# Side-chain replacements in a minibinder against an Agathobacter rectalis DNA-binding protein

The starting design was an 80-residue minibinder containing both β-strands and helix, and it had no reliably predicted position on its target, a DNA-binding protein from Agathobacter rectalis. All structures and binding outcomes described here came from computation rather than measurement.

Target sequence: MHICLKRKVKVFIMGIIENNTVLNVMPVGFDNRLSRKALIGICGLSDRQVRKAIEDIVESKQAIIINMHKGYFIPNLENKTDRDYYRLFISQEESRINKLNKKMKSYNKMSEKILSDLNE

Starting binder sequence: MYRYRLILKNGEEVVLTIYAFEDDGEDRLAIIFRFPNGEVEVFSEPGSGDDREKALKKALDLFKERVDPKGEIEKVERLN

Structure prediction before any mutation:
Amino acid sequence: MHICLKRKVKVFIMGIIENNTVLNVMPVGFDNRLSRKALIGICGLSDRQVRKAIEDIVESKQAIIINMHKGYFIPNLENKTDRDYYRLFISQEESRINKLNKKMKSYNKMSEKILSDLNE
Amino acid sequence: MYRYRLILKNGEEVVLTIYAFEDDGEDRLAIIFRFPNGEVEVFSEPGSGDDREKALKKALDLFKERVDPKGEIEKVERLN
């Protein structure tokens, strides 16, 4: 009974703490970029935890974090080089999305014919 | 990992962490300043973690140049 009371609050906070830990040490500017290995060591988190935290921070719109030349950073949009890296990163992500969309159009077209035949 | 407390003339304390890492065969230092309000500033610089005094000098020069030019460091306390 007493042991169960000690652990009941901890679960809700873990993802928020990990995200804040990573965000707090995330550098601004390409020149200050940190490798994932450095982030792991600085934060005391696993590789999976660091990757998850970065994903969560970006998806929740807390910061823009990009990875260029094996390093993570928040781009300094007042710096031309950082703006260029941000544009390149976005272009690479858009290319991935377009490729997936093309594949899904093929699947959807085939599925419509198959599903239409089954209904009739 | 090297840790110091920077005591400023205005009485504020900044915690300095220096973390040595390697990136693509190059020795680098992550230089991290934690301010009393919880804000953190992080820099990456070329440098070896083997010379503690040289790493500290680089971090202190960086603090004066790019972090808090108005703040004068009164004392540096080694934490580890």

Each variant was made from, and compared with, the best design up to that point, called the parent sequence. Replacements always refer to the binder, and target residues are identified as such.

## 1. F21Y

F21Y probably made no difference to predicted binding. The replacement added a hydroxyl group to an aromatic ring on strand 2, but the binder's placement remained uncertain with either ring. The starting design stayed as the parent sequence.

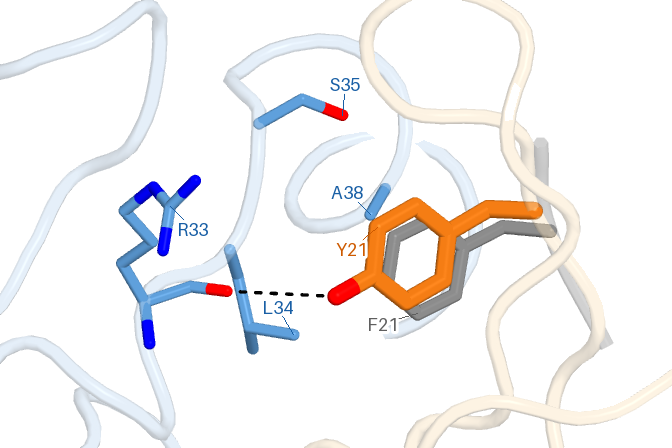
F21Y near target R33, L34, S35 and A38, with the old side chain in gray, the new one in orange and target residues in blue. Throughout, dashed lines are the polar contacts of just the one model drawn; a bond that most other predictions lack is treated as absent in the text.

## 2. E45R

E45R likely made the design a tighter binder than the parent sequence in the model. The binder now had a defined position, in which R45, on strand 4, formed a hydrogen bond to target N32. Arginine carries hydrogen-bond donors on a long side chain, and its positive charge may also have suited the neighborhood of target D31 better than glutamate did. E45R was carried forward.

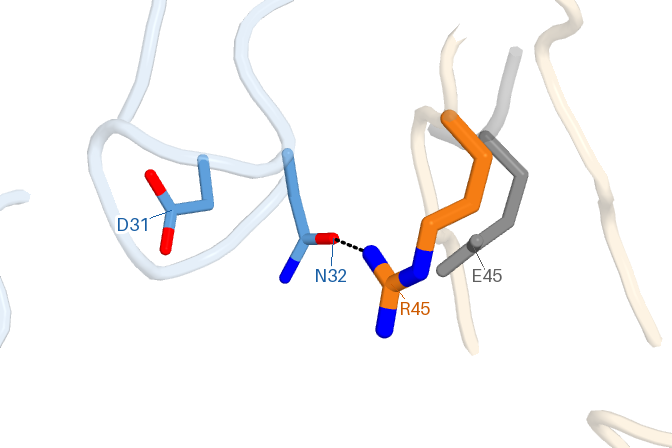
E45R with target D31 and N32.

## 3. I32P and R45N

Had the binder taken on I32P and R45N, the predicted result would have been a large loss of binding. In the parent sequence, I32 on strand 3 rested against target I42 and R45 bonded to target N32; the variant could not be placed reliably. Proline lacks the backbone NH used in strand pairing, and asparagine has less reach than arginine, so either could have been responsible. Neither was kept.

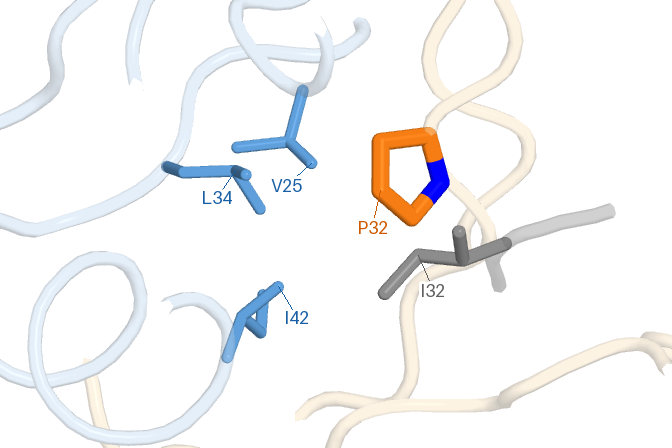
I32P, with the variant laid onto the parent's pose, near target V25, L34 and I42.

## 4. A30L

A30L was expected to weaken binding. The alanine, on strand 3, only grazed target L34 and I42, and with leucine there was no longer a well-defined complex. A light contact can suggest a cavity to fill, but here there was apparently little room for more than a methyl group. Alanine was retained.

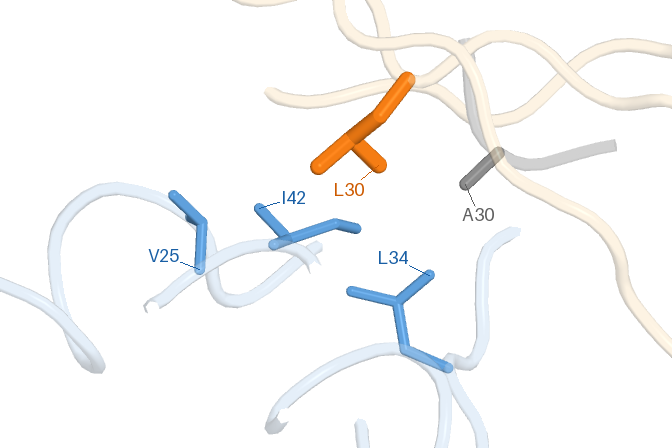
A30L with target V25, L34 and I42.

## 5. V42W

V42W probably impaired modelled binding severely. Binder V42, on strand 4, had nestled against target V25 and P27, whereas the tryptophan variant found no dependable position. This nonpolar patch seemed to suit a compact side chain, and the indole ring was presumably too bulky. The variant was discarded.

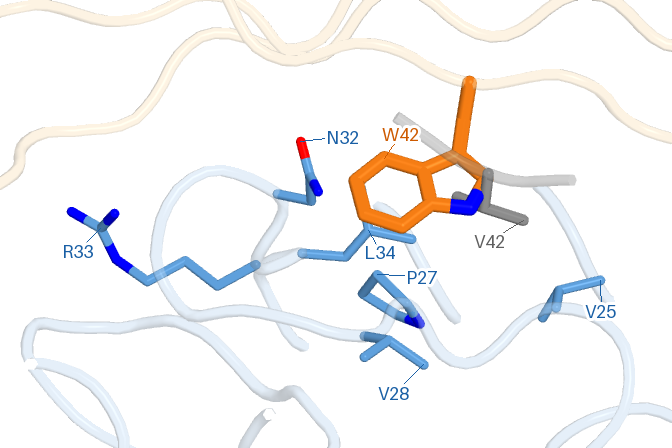
V42W among target V25, P27, V28, N32, R33 and L34.

## 6. Y19S and R28A

Y19S with R28A likely made the design a far looser binder than the parent sequence, as computed. Y19, on strand 2, had covered target A38, G41 and I42. R28, on strand 3, had donated a hydrogen bond to the backbone of target D31, although it lay near the similarly charged target R33. With both side chains shortened, the binding arrangement became uncertain. Lost ring packing was a plausible cause, but the two effects could not be separated, and the parent sequence stood.

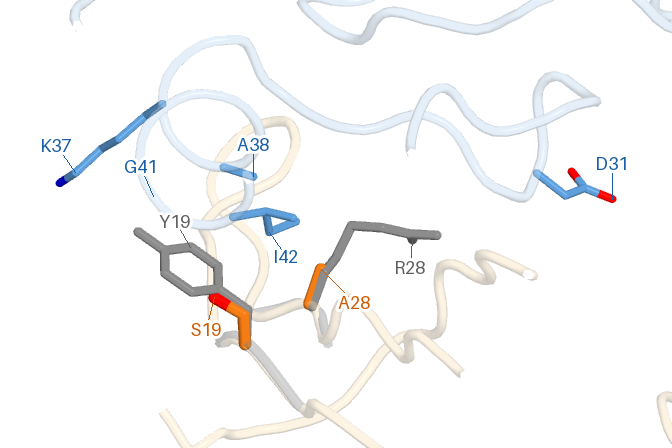
Y19S and R28A, superimposed on the parent's pose, with target D31, K37, A38, G41 and I42.

## 7. F21M and R45M

Had the binder adopted F21M and R45M, a large loss of binding would have been expected. F21 had lain against target L34, S35 and A38, and R45 had bonded to target N32, but no clear complex emerged for the variant. Methionine offers neither a flat ring nor arginine's donors and charge, so both replacements may have contributed. Both were dropped.

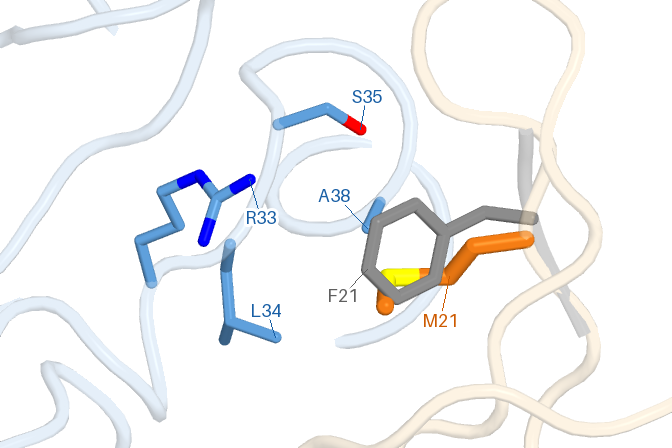
F21M with target R33, L34, S35 and A38.

## 8. Y19F and G38S

Y19F with G38S was expected to leave binding about as it was. Phenylalanine covered target A38, G41 and I42 as tyrosine had, suggesting that the ring mattered more than its hydroxyl. On strand 4, binder S38 merely brushed target N24, like the glycine before it. The parent sequence was unchanged.

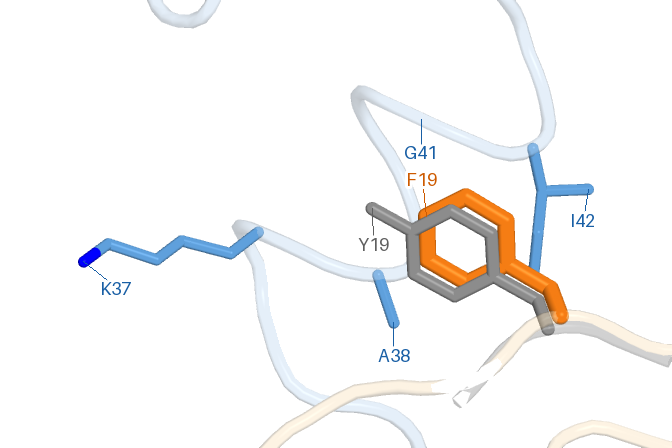
Y19F with target K37, A38, G41 and I42.

## 9. Y19A, A30F and V42L

Together, Y19A, A30F and V42L probably impaired predicted binding greatly. The variant, which had no settled placement, removed the ring lying on target A38, G41 and I42. It also added bulk beside target L34 and I42 and enlarged the side chain facing target V25 and P27. Any of these changes could have spoiled the fit, and none was kept.

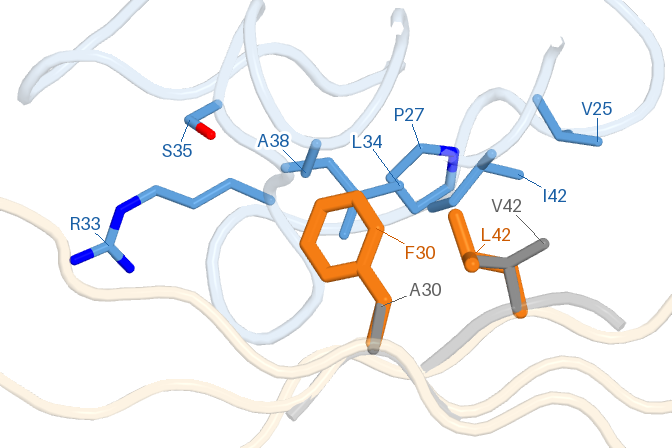
V42L and A30F, laid onto the parent's pose, with target V25, P27, L34, A38 and I42 among the residues drawn.

## 10. Y19H and R28K

Y19H with R28K likely made the modelled binder neither tighter nor looser than the parent sequence. H19 still met target G41 and I42, though no longer target A38. K28 lost the hydrogen bond to the backbone of target D31 and stayed near the positive target R33. A smaller ring therefore seemed adequate, and that bond dispensable. The pair was not carried forward.

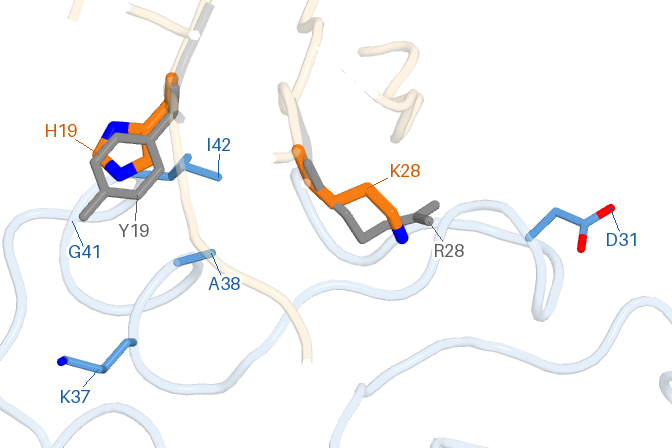
Y19H and R28K with target D31, K37, A38, G41 and I42.

## 11. V40S and S44N

Had the binder taken on V40S and S44N, the computed result would have been an improvement in binding. Both positions lay on strand 4. V40 had simply leaned on target N24, whereas S40 formed a hydrogen bond to its backbone. N44 preserved the contacts of serine, packing against target N32, bonding to it through the binder's backbone, and bonding to the backbone of target R33.

Elsewhere, binder M1 gained contact with target I42, while R28 lost both its bond to target D31 and its proximity to target R33. The new serine bond offered a reasonable explanation, but neither replacement was tested alone. Both entered the parent sequence.

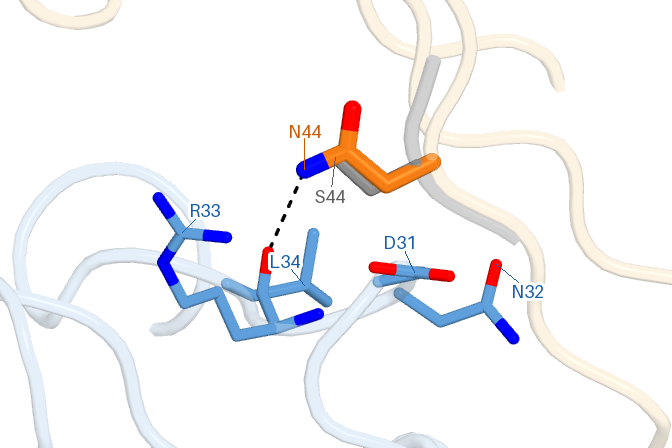
S44N with target D31, N32, R33 and L34.

## 12. V15E and Y19S

V15E with Y19S was expected to weaken binding. Position 15, on strand 2, had no lasting target contact in either form. S19 still reached target I42 but left target A38 and G41 uncovered, consistent with a need for a broad ring over these small helix residues. Glutamate might also have destabilized the strand. The variant was set aside.

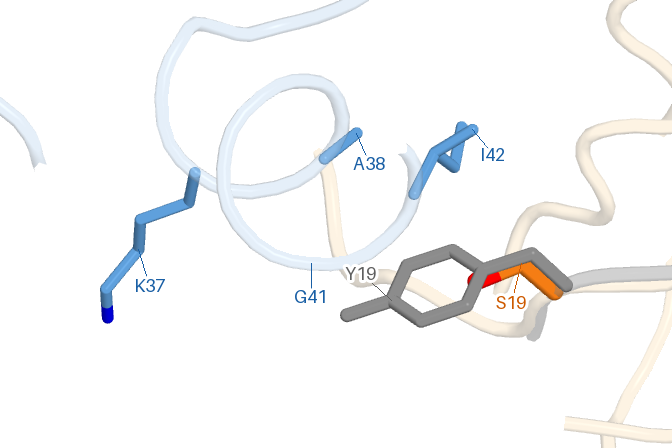
Y19S with target K37, A38, G41 and I42.

## 13. R3K, F21H and E39V

R3K, F21H and E39V together probably improved predicted binding. Positions 3 and 39, on strands 1 and 4, made no consistent target contact before or after. H21 kept phenylalanine's contact with target A38 but gave up target L34, against which N44 now packed. Binder D24, in a loop, gained a salt bridge to target K70. The benefit may have come from these indirect adjustments, though it could not be assigned to one replacement. All three were carried forward.

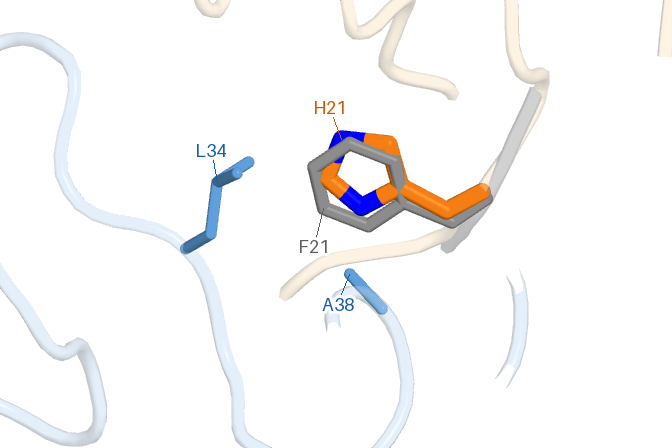
F21H, with the old binder laid onto the new pose, beside target L34 and A38.

## 14. A30L, F35E and E41R

A30L, F35E and E41R likely made the design a much looser binder than the parent sequence, according to the prediction. L30 pressed on target L34 and I42, which alanine had only skimmed, and the binder shifted. H21 gained contact with target L34 and I42, and I32 with target V25, but M1 left target I42 and Y19 left target A38 and G41.

Leucine may have wedged the surfaces out of register. Positions 35 and 41, on strands 3 and 4, never steadily touched the target, although their replacements could have affected the fold. The variant was rejected.

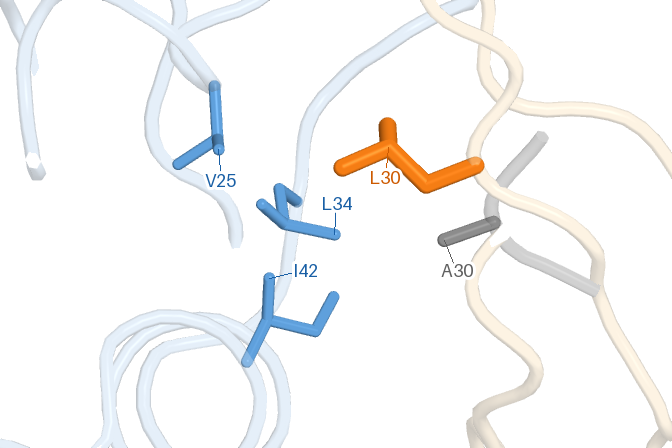
A30L beside target V25, L34 and I42.

## 15. K57R and R66K

Had the binder acquired K57R and R66K, essentially no change in binding would have been predicted. Both replacements conserved a positive charge on helix 1, and neither the old nor the new side chains engaged the target persistently. The parent sequence was retained.

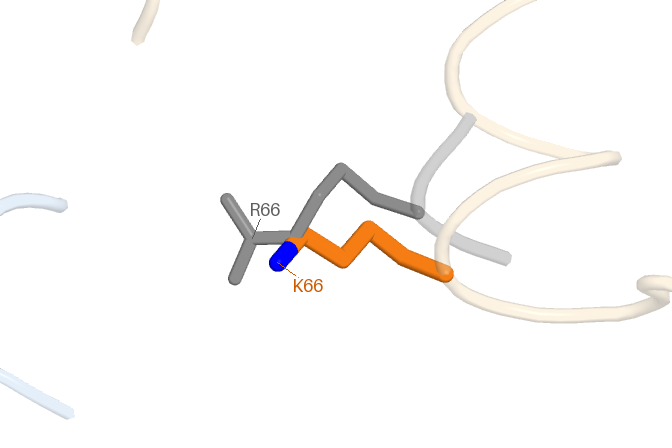
R66K, with no target residue close enough to be drawn.

## 16. A30V, E41H and K70E

The combination of A30V, E41H and K70E was expected to weaken binding. Binder position 41 and loop position 70 had no stable target contacts before or after. V30 met target L34 and I42 more fully than alanine had, and I32 gained target V25, but again M1 lost target I42 and Y19 lost target A38 and G41. The repeated pattern suggested that even modest bulk at position 30 displaced useful packing, although valine was not tested alone. These replacements were not kept.

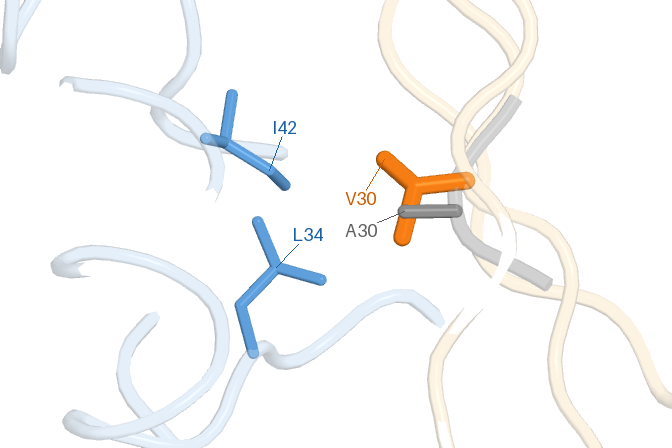
A30V with target L34 and I42.

## The final design and what the target favors

The best design was variant 13, which carried R3K, F21H, E39V, V40S, S44N and E45R. It was predicted to bind far better than the starting design, with a confidently modelled interface.

Final binder sequence: MYKYRLILKNGEEVVLTIYAHEDDGEDRLAIIFRFPNGVSEVFNRPGSGDDREKALKKALDLFKERVDPKGEIEKVERLN

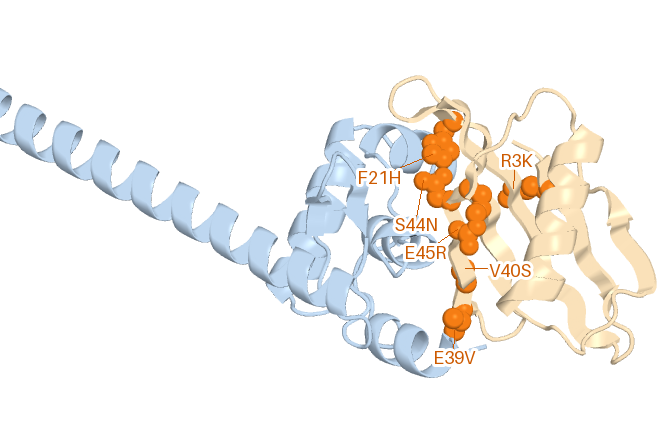
The final complex, with the target in pale blue, the binder in pale orange and side chains that differ from the start as orange spheres.

The predictions favored a sheet that combined close nonpolar packing with hydrogen bonds. Over target A38, G41 and I42, they favored a ring at binder position 19, where tyrosine, phenylalanine and histidine all appeared to serve. Alongside it, H21 met target A38, M1 and I32 met target I42, and position 30 fared best as a small alanine.

Along strand 4, they favored a compact valine at position 42 against target V25 and P27, flanked by polar residues: S40 bonding to the backbone of target N24, N44 to target N32 and R33, and R45 to target N32. Of the retained replacements, only E45R showed its benefit in isolation. An acidic residue at binder position 24 complemented target K70.

The predictions argued against extra bulk at binder positions 30 and 42. With less certainty, because these changes came in combinations, they also disfavored a small side chain at position 19, proline at position 32 and the loss of arginine at position 45.